# A nanobody against the N-terminal strand and adjoining helix of a GntR regulator

The binder covered an N-terminal tail, the strand that follows it and one side of a nearby helix on its target, a GntR family transcriptional regulator from Actinomycetes. All structures and outcomes described here were predicted by a model, and none was measured.

Target sequence: MSSPDVVVRLDPGAPEPPYEQVREAVRAQVDDGTLRPGTRLPPVRRLAETLGLAPGTVARAYKELEALGLIETRGRAGSVVTGGGVERAAREAATTYVGQARGLGLADDEVLELVRRTLRG

Starting nanobody: EVQLVESGGGVVQPGGSLRLSCAASGFTLSDYPMYWYRQAAGIERELIAYIERHGSTTYVDSVKGRFTISRDNSENTMYLQMNSLRAEDTGLYYCARNRGPPGIVILGPNAKYHWGQGTLVTVSS

Here is the predicted structure of the unmutated complex.
């Protein structure tokens, strides 16, 4: 079935500025798995119009989400979710391991086999 | 042009039921999350419920268990079944769609929507 919609609630009475509210709404839904990797986020300008915010406000929220590794900008395609907190941490760990193993001279087959052996140990 | 036309409002006794309709034109209703709002005299419109594109529904506490959103995509129409009506449910009922992209539910007092003209529900003892 279709993916869930991204839910954004803004409260002008809250102490947090609007960009922080947008950032936190997206972050929480990525972290709890509601927004899956590959989910497309609206373009900054379109979201800002709908929320009644300046485009720069939404752009800041998206930049902060990207800096946290939760979304990735794909040029004209807009932004996509890259993973939740657990998945992001696991991907980073895997990237680090592969980089270190290649630095030690292991071929791809050896990289995979070492992981397999470790899982058995 | 995006247009939303509500109907089905009327006068009903407490405990009664009504079914509101929201006929959409100018867009495919199932491509967007859709909302129901109401407005009592002298206060701002308040969200009462919304339905996501994939069919999940969310209700505010004051109507949960009494109101049900449904839609008929072949008729491009959304419905609100209202049961166990109370005097506090009196007001002008609007359906709405956000003005922005289809894949997002936008909530909060500054959200920008396309609105219908509203249909009046009066619950009187």
């Amino acid at each position: 079935m279709s993916s869930p919609d991204v839910v954004v609630r803004l409260d002008p009475g809250a102490p947090e500025p609007p960009y922080e509210q947008v950032r936190e709404a997206v972050r929480a839904q990525v972290d709890d798995g509601t927004l899956r990797p590959g989910t497309r986020l609206p373009p900054v300008r379109r979201l800002a119009e709908t929320l009644g915010l300046a485009p720069g406000t939404v752009a800041r929220a998206y930049k902060e989400l990207e800096a946290l590794g939760l979304i990735e900008t794909r040029g004209r395609a807009g932004s996509v979710v890259t993973g939740g907190g657990v998945e992001r941490a696991a991907r980073e760990a895997a990237t680090t391991y592969v980089g270190q193993a290649r630095g030690l001279g292991l071929a791809d087959d050896e990289v995979l086999e070492l992981v397999r052996r470790t899982l058995r140990g | 042009e995006v247009q939303l036309v509500e109907s089905g409002g009327g006068v009903v006794q407490p405990g009664g039921s009504l079914r509101l309709s929201c006929a959409a034109s100018g867009f495919t209703l199932s491509d967007y999350p859709m909302y129901w709002y109401r407005q009592a005299a002298g206060i701002e419109r308040e969200l009462i419920a919304y339905i996501e594109r994939h069919g999940s529904t969310t209700y505010v506490d004051s109507v949960k268990g009494r109101f049900t959103i449904s839609r008929d995509n072949s008729e491009n129409t959304m419905y609100l079944q209202m049961n166990s009506l109370r005097a506090e449910d009196t007001g002008l009922y609007y359906c709405a769609r956000n003005r922005g992209p289809p894949g997002i539910v936008i909530l909060g007092p500054n959200a920008k929507y396309h609105w219908g003209q509203g249909t009046l529900v009066t619950v009187s003892s």

Numbering ran sequentially along each chain rather than by an antibody scheme. In the starting design, CDR3 residues G103, V105 and L107 paired backbone to backbone with the target strand at V6, V8 and L10, while binder I104 and I106 reached the helix. In CDR2, E52 and R53 met target D5 in the tail. Each mutant was compared with the template, meaning the best design up to that point.

## The CDR3 strand and the target's tail

The first replacement was G103->Y, at a glycine whose backbone hydrogen-bonded to that of target V6. The mutant came out behind in the prediction, and the model could not place it reliably. An aromatic ring may have been hard to fit where CDR3 joined the target strand, or the loop may have needed glycine's flexibility.

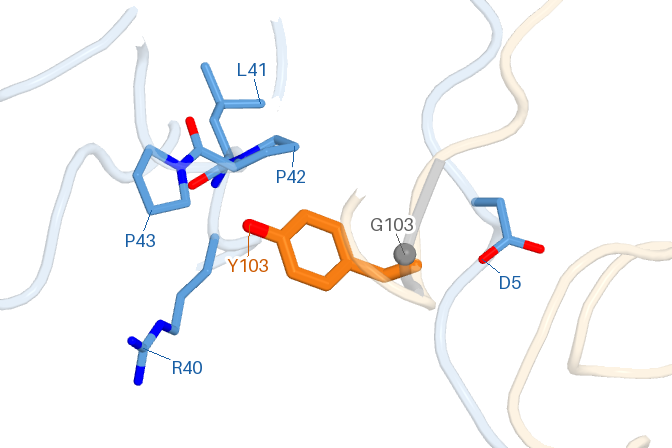
G103->Y overlaid on the template pose near target D5, L41 and P42, with the old residue in gray, the new one in orange and target residues in blue. Only one of the repeated predictions is pictured each time, with dashes for its possible hydrogen bonds; a bond that most other predictions lack is treated as absent in the text.

In R53->N + G100->E, the arginine had held target D5 through a salt bridge, packing and a backbone hydrogen bond, and the CDR3 glycine's backbone had bonded to target T50. The calculation strongly disfavored the pair. No dependable binding geometry emerged. Losing the charge partner of D5 was a plausible cause, though the two effects could not be separated.

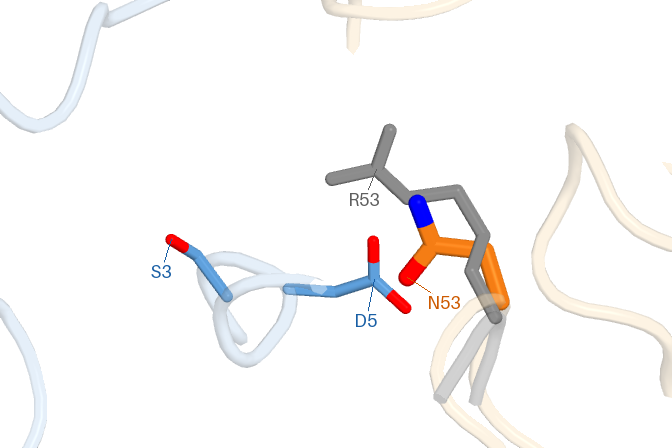
R53->N overlaid on the template pose beside target S3 and D5.

H54->L + I106->V changed a CDR2 histidine resting on target S2 and P4 and a CDR3 isoleucine lying against target T50 and L51. This mutant came out ahead in the prediction and became the template. L54 still met S2, and V106 kept both helix contacts with a smaller side chain. Binder R53 gained a hydrogen bond to the backbone of target S3, while binder E52 lost its bond to the backbone of target D5. A better seating of the tail may have contributed.

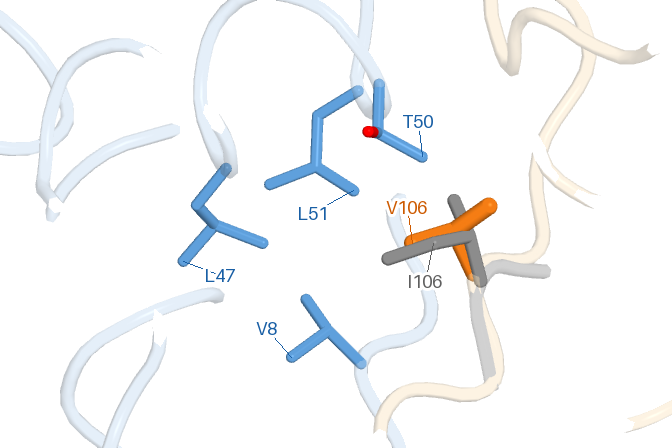
I106->V among target V8, L47, T50 and L51.

Next came L54->S + P101->E, at the leucine beside target S2 and a CDR3 proline that sat against target P42 and R46. The combination was computed to be unfavorable. S54 only grazed S2, and E101 lay against target P42 and P43, forming no salt bridge with R46. Either the smaller side chain in CDR2 or the loss of proline's rigidity could have been responsible.

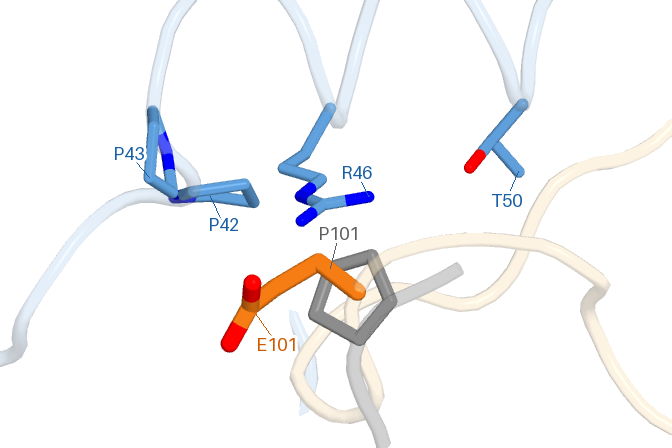
P101->E near target P42, P43, R46 and T50.

G103->H + V106->F put rings in place of the glycine paired with target V6 and the valine touching target T50 and L51. By the model, this mutant was much less likely to bind, and its position on the target was uncertain. Crowding seemed a reasonable explanation, in line with the earlier tyrosine at 103, but phenylalanine's share remained unknown.

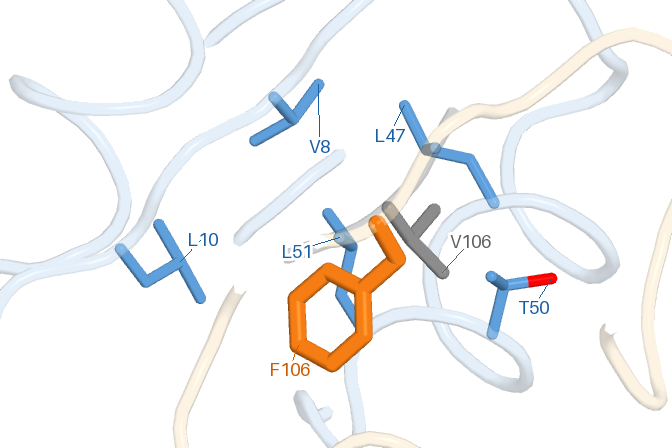
V106->F amid target V8, L10, L47, T50 and L51.

E52->K + R53->A altered both charged CDR2 residues facing target D5. The glutamate had pressed against it despite their like charges, and the arginine had formed the salt bridge and bonded to the backbone of target S3. The change was predicted to be severely damaging, and no trustworthy complex was obtained. A lysine one position away apparently could not stand in for the arginine, although removing glutamate may have had its own cost.

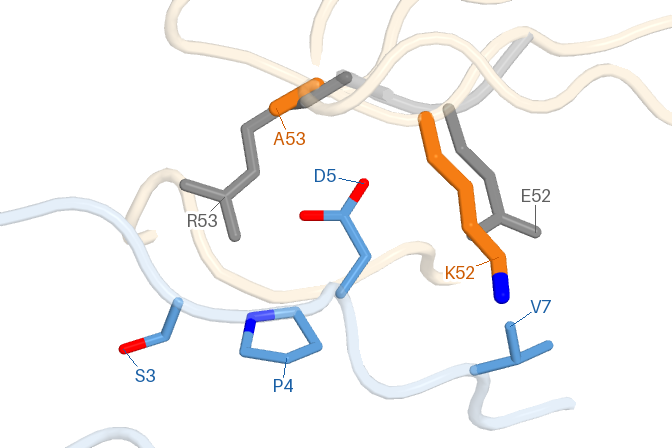
E52->K + R53->A beside target S3, P4, D5 and V7.

## The strand edge and the helix face

L107->N replaced a leucine that lay against target R9 and made backbone hydrogen bonds with target V8 and L10. The mutant fell far behind in the prediction and had no well-defined placement. Asparagine could in principle have made the same backbone bonds, so its polarity or its lower tendency to form strands was the likelier problem.

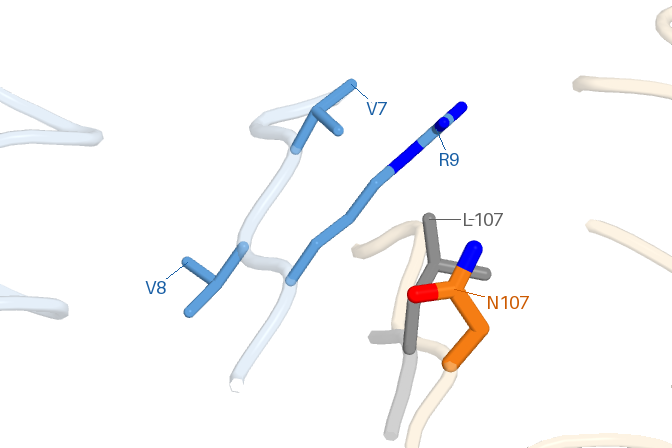
L107->N alongside target V7, V8 and R9.

L107->I exchanged the same leucine, with its contacts along target V8 to L10, for its isomer. The calculation favored this mutant, which became the template. I107 preserved the backbone bonds and the packing against target R9. Binder N110 now reached target G52, while binder V105 lost its contact with target D5. Beta-branched side chains suit extended backbones, so isoleucine may have steadied the paired strand.

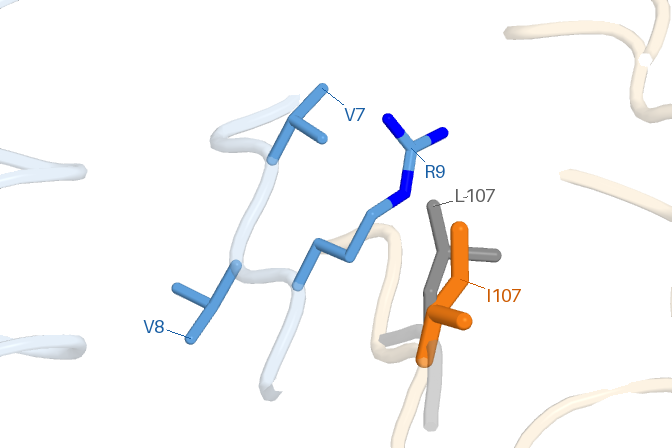
L107->I alongside target V7, V8 and R9.

Near the start of CDR3, N98->S shortened a side chain that had leaned on target T50. It was predicted to be advantageous and was carried forward. S98 scarcely reached T50, and binder G100 lost its backbone hydrogen bond to that residue. These reduced contacts did not explain the gain.

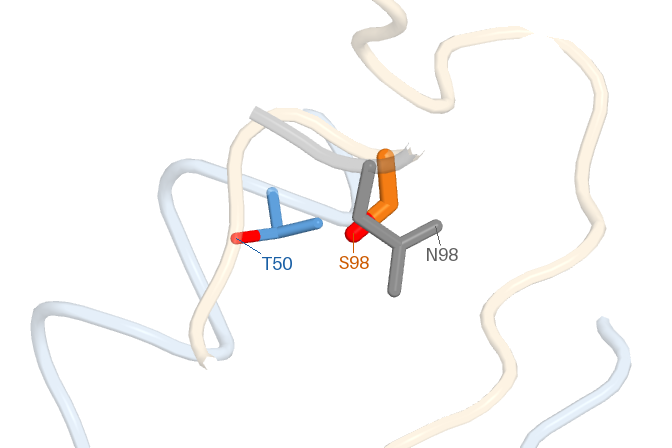
N98->S next to target T50.

## CDR2 at the tail and CDR3 around the helix end

L54->H restored the starting histidine where leucine, in this template, only brushed target S2, S3 and P4. The model rated the mutant less likely to bind, so leucine stayed. H54 settled against P4, binder E52 regained its bond to the backbone of target D5, and binder R53 lost its bond to target S3. This reversed the earlier exchange of hydrogen bonds, suggesting that leucine helped through its neighbors more than through its own packing.

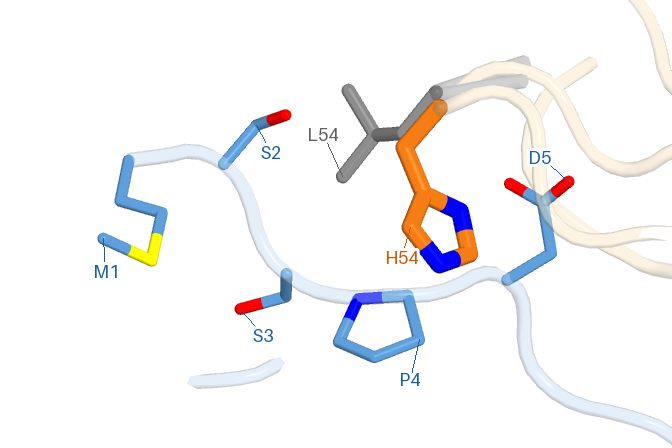
L54->H beside the target's tail, M1 through D5.

A111->Q enlarged a CDR3 alanine that made only glancing contact with target T50 and L51. The result was computed to be highly unfavorable. Glutamine engaged those residues no more closely, while binder N110 lost target G52 and binder K112 lost both its backbone bond and its packing with T50. The longer side chain probably displaced this stretch of the loop from the helix end.

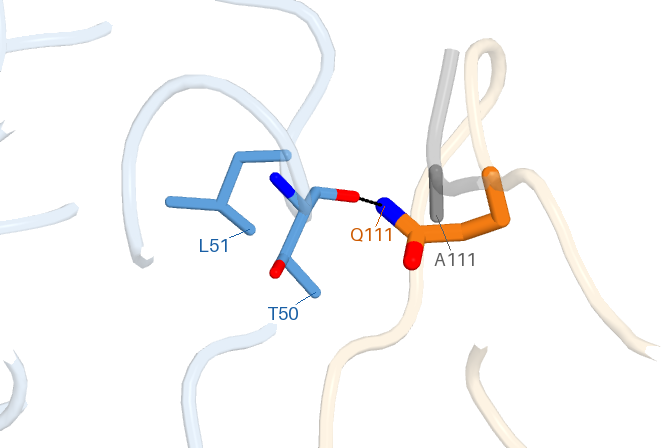
A111->Q facing target T50 and L51.

E52->M + V105->Y replaced the glutamate against target D5 and a valine that rested on target V7 while pairing with the backbone of target V6 and V8. The calculation heavily disfavored the mutant and gave it no reliable pose. Tyrosine may have disturbed the strand pairing, but neither replacement was examined alone.

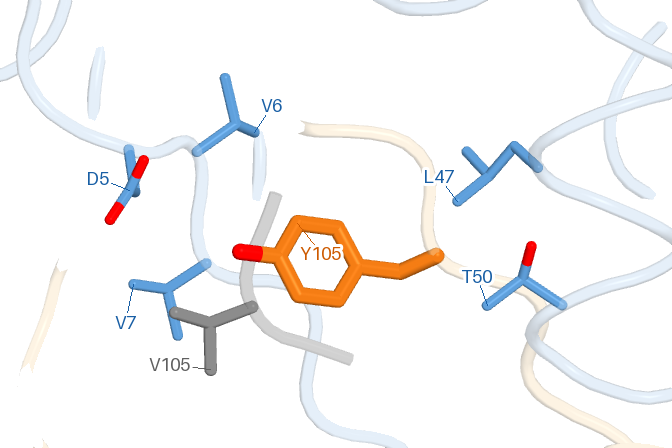
V105->Y overlaid on the template pose near target D5, V6, V7, L47 and T50.

E52->D kept the negative charge next to target D5 but shortened the side chain that touched it. This mutant came out far behind in the prediction. D52 still contacted D5, like charge against like, but binder P33 in CDR1 lost its packing there and binder R53 lost its bond to target S3. Glutamate's extra length may have let the acid sit there without unsettling the tail.

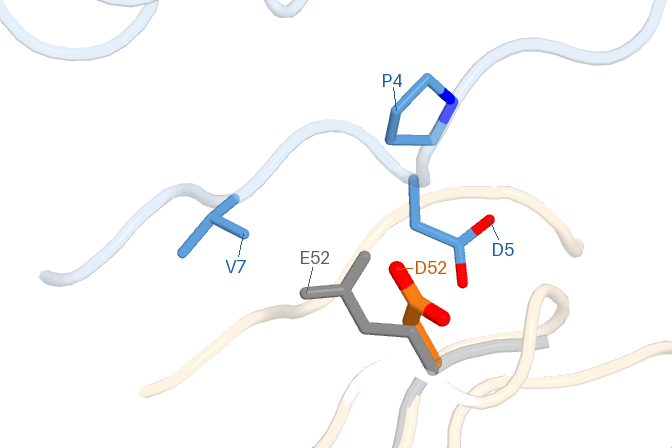
E52->D near target P4, D5 and V7.

In P109->D + K112->R, the proline had lain against target P12, and the lysine had met target T50 through packing and a backbone hydrogen bond. The pair was predicted to be damaging. Both new residues retained those contacts, but binder N110 no longer reached target G52. Losing proline may have loosened the loop, though an effect of arginine could not be excluded.

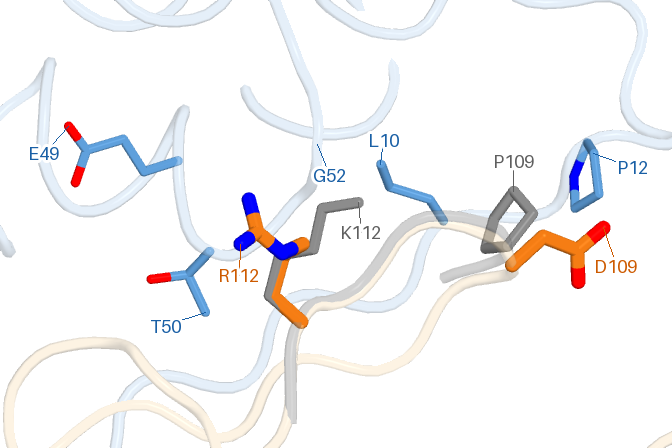
P109->D + K112->R with target L10, P12, E49, T50 and G52.

R53->W put an aromatic ring in place of the arginine that engaged target D5 and the backbone of target S3. The mutant was far less likely to bind, by the model, which found no convincing placement for it. Tryptophan could not supply the salt bridge, a loss shared by every mutant lacking R53 and a likely common cause.

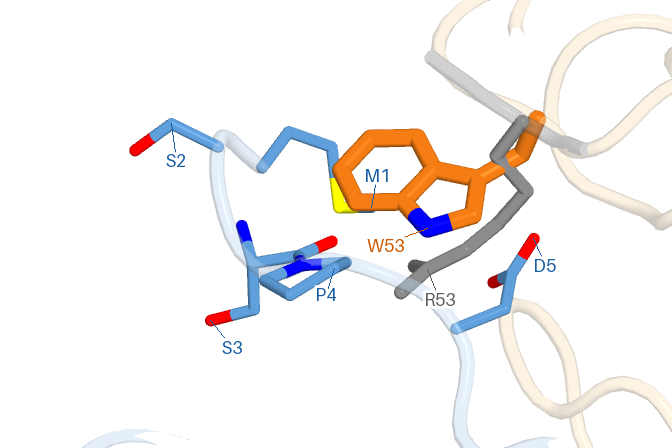
R53->W overlaid on the template pose beside target M1 through D5.

K112->L changed only the lysine that lay against target T50 and bonded to its backbone. The calculation disfavored it. Leucine hardly touched T50, the backbone bond was gone, and binder I104 lost contact with target V6. Since arginine had kept the local contacts, a long, flexible or positively charged side chain seemed better able to hold this arrangement.

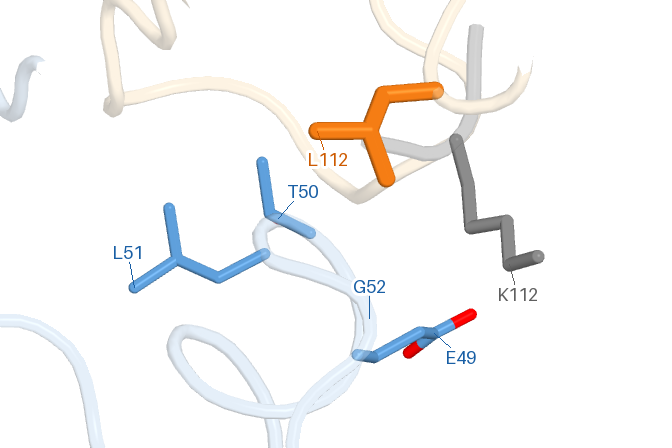
K112->L beside target E49, T50, L51 and G52.

## The whole interface

The best design carried H54->L + N98->S + I106->V + L107->I. It came out far ahead of the starting nanobody in the prediction, and its interface was modelled with confidence.

Final nanobody: EVQLVESGGGVVQPGGSLRLSCAASGFTLSDYPMYWYRQAAGIERELIAYIERLGSTTYVDSVKGRFTISRDNSENTMYLQMNSLRAEDTGLYYCARSRGPPGIVVIGPNAKYHWGQGTLVTVSS

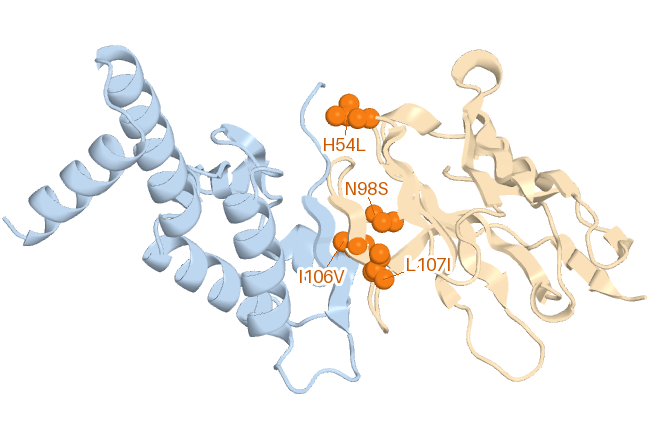
The final complex, with the target in pale blue, the binder in pale orange and side chains that differ from the start as orange spheres.

The predictions favored a binder whose CDR3 paired with the target strand through the backbones of positions 103, 105 and 107, occupied by glycine, valine and isoleucine. Between them, the aliphatic I104 and V106 covered target V6, P42, L47, T50 and L51. Binder prolines 101 and 109 flanked this segment. Serine was preferred to asparagine at 98, and a small alanine at 111 with lysine at 112 suited the helix end. In CDR2, the model favored arginine at 53 to pair with target D5, glutamate over aspartate at 52, and leucine over histidine at 54.

The calculations argued against removing R53, placing a ring at 103, or introducing asparagine at 107, glutamine at 111 or leucine at 112. Aromatics at 105 and 106 and acids in place of the two prolines also appeared in disfavored mutants, but only alongside other replacements, so the case against them was less certain.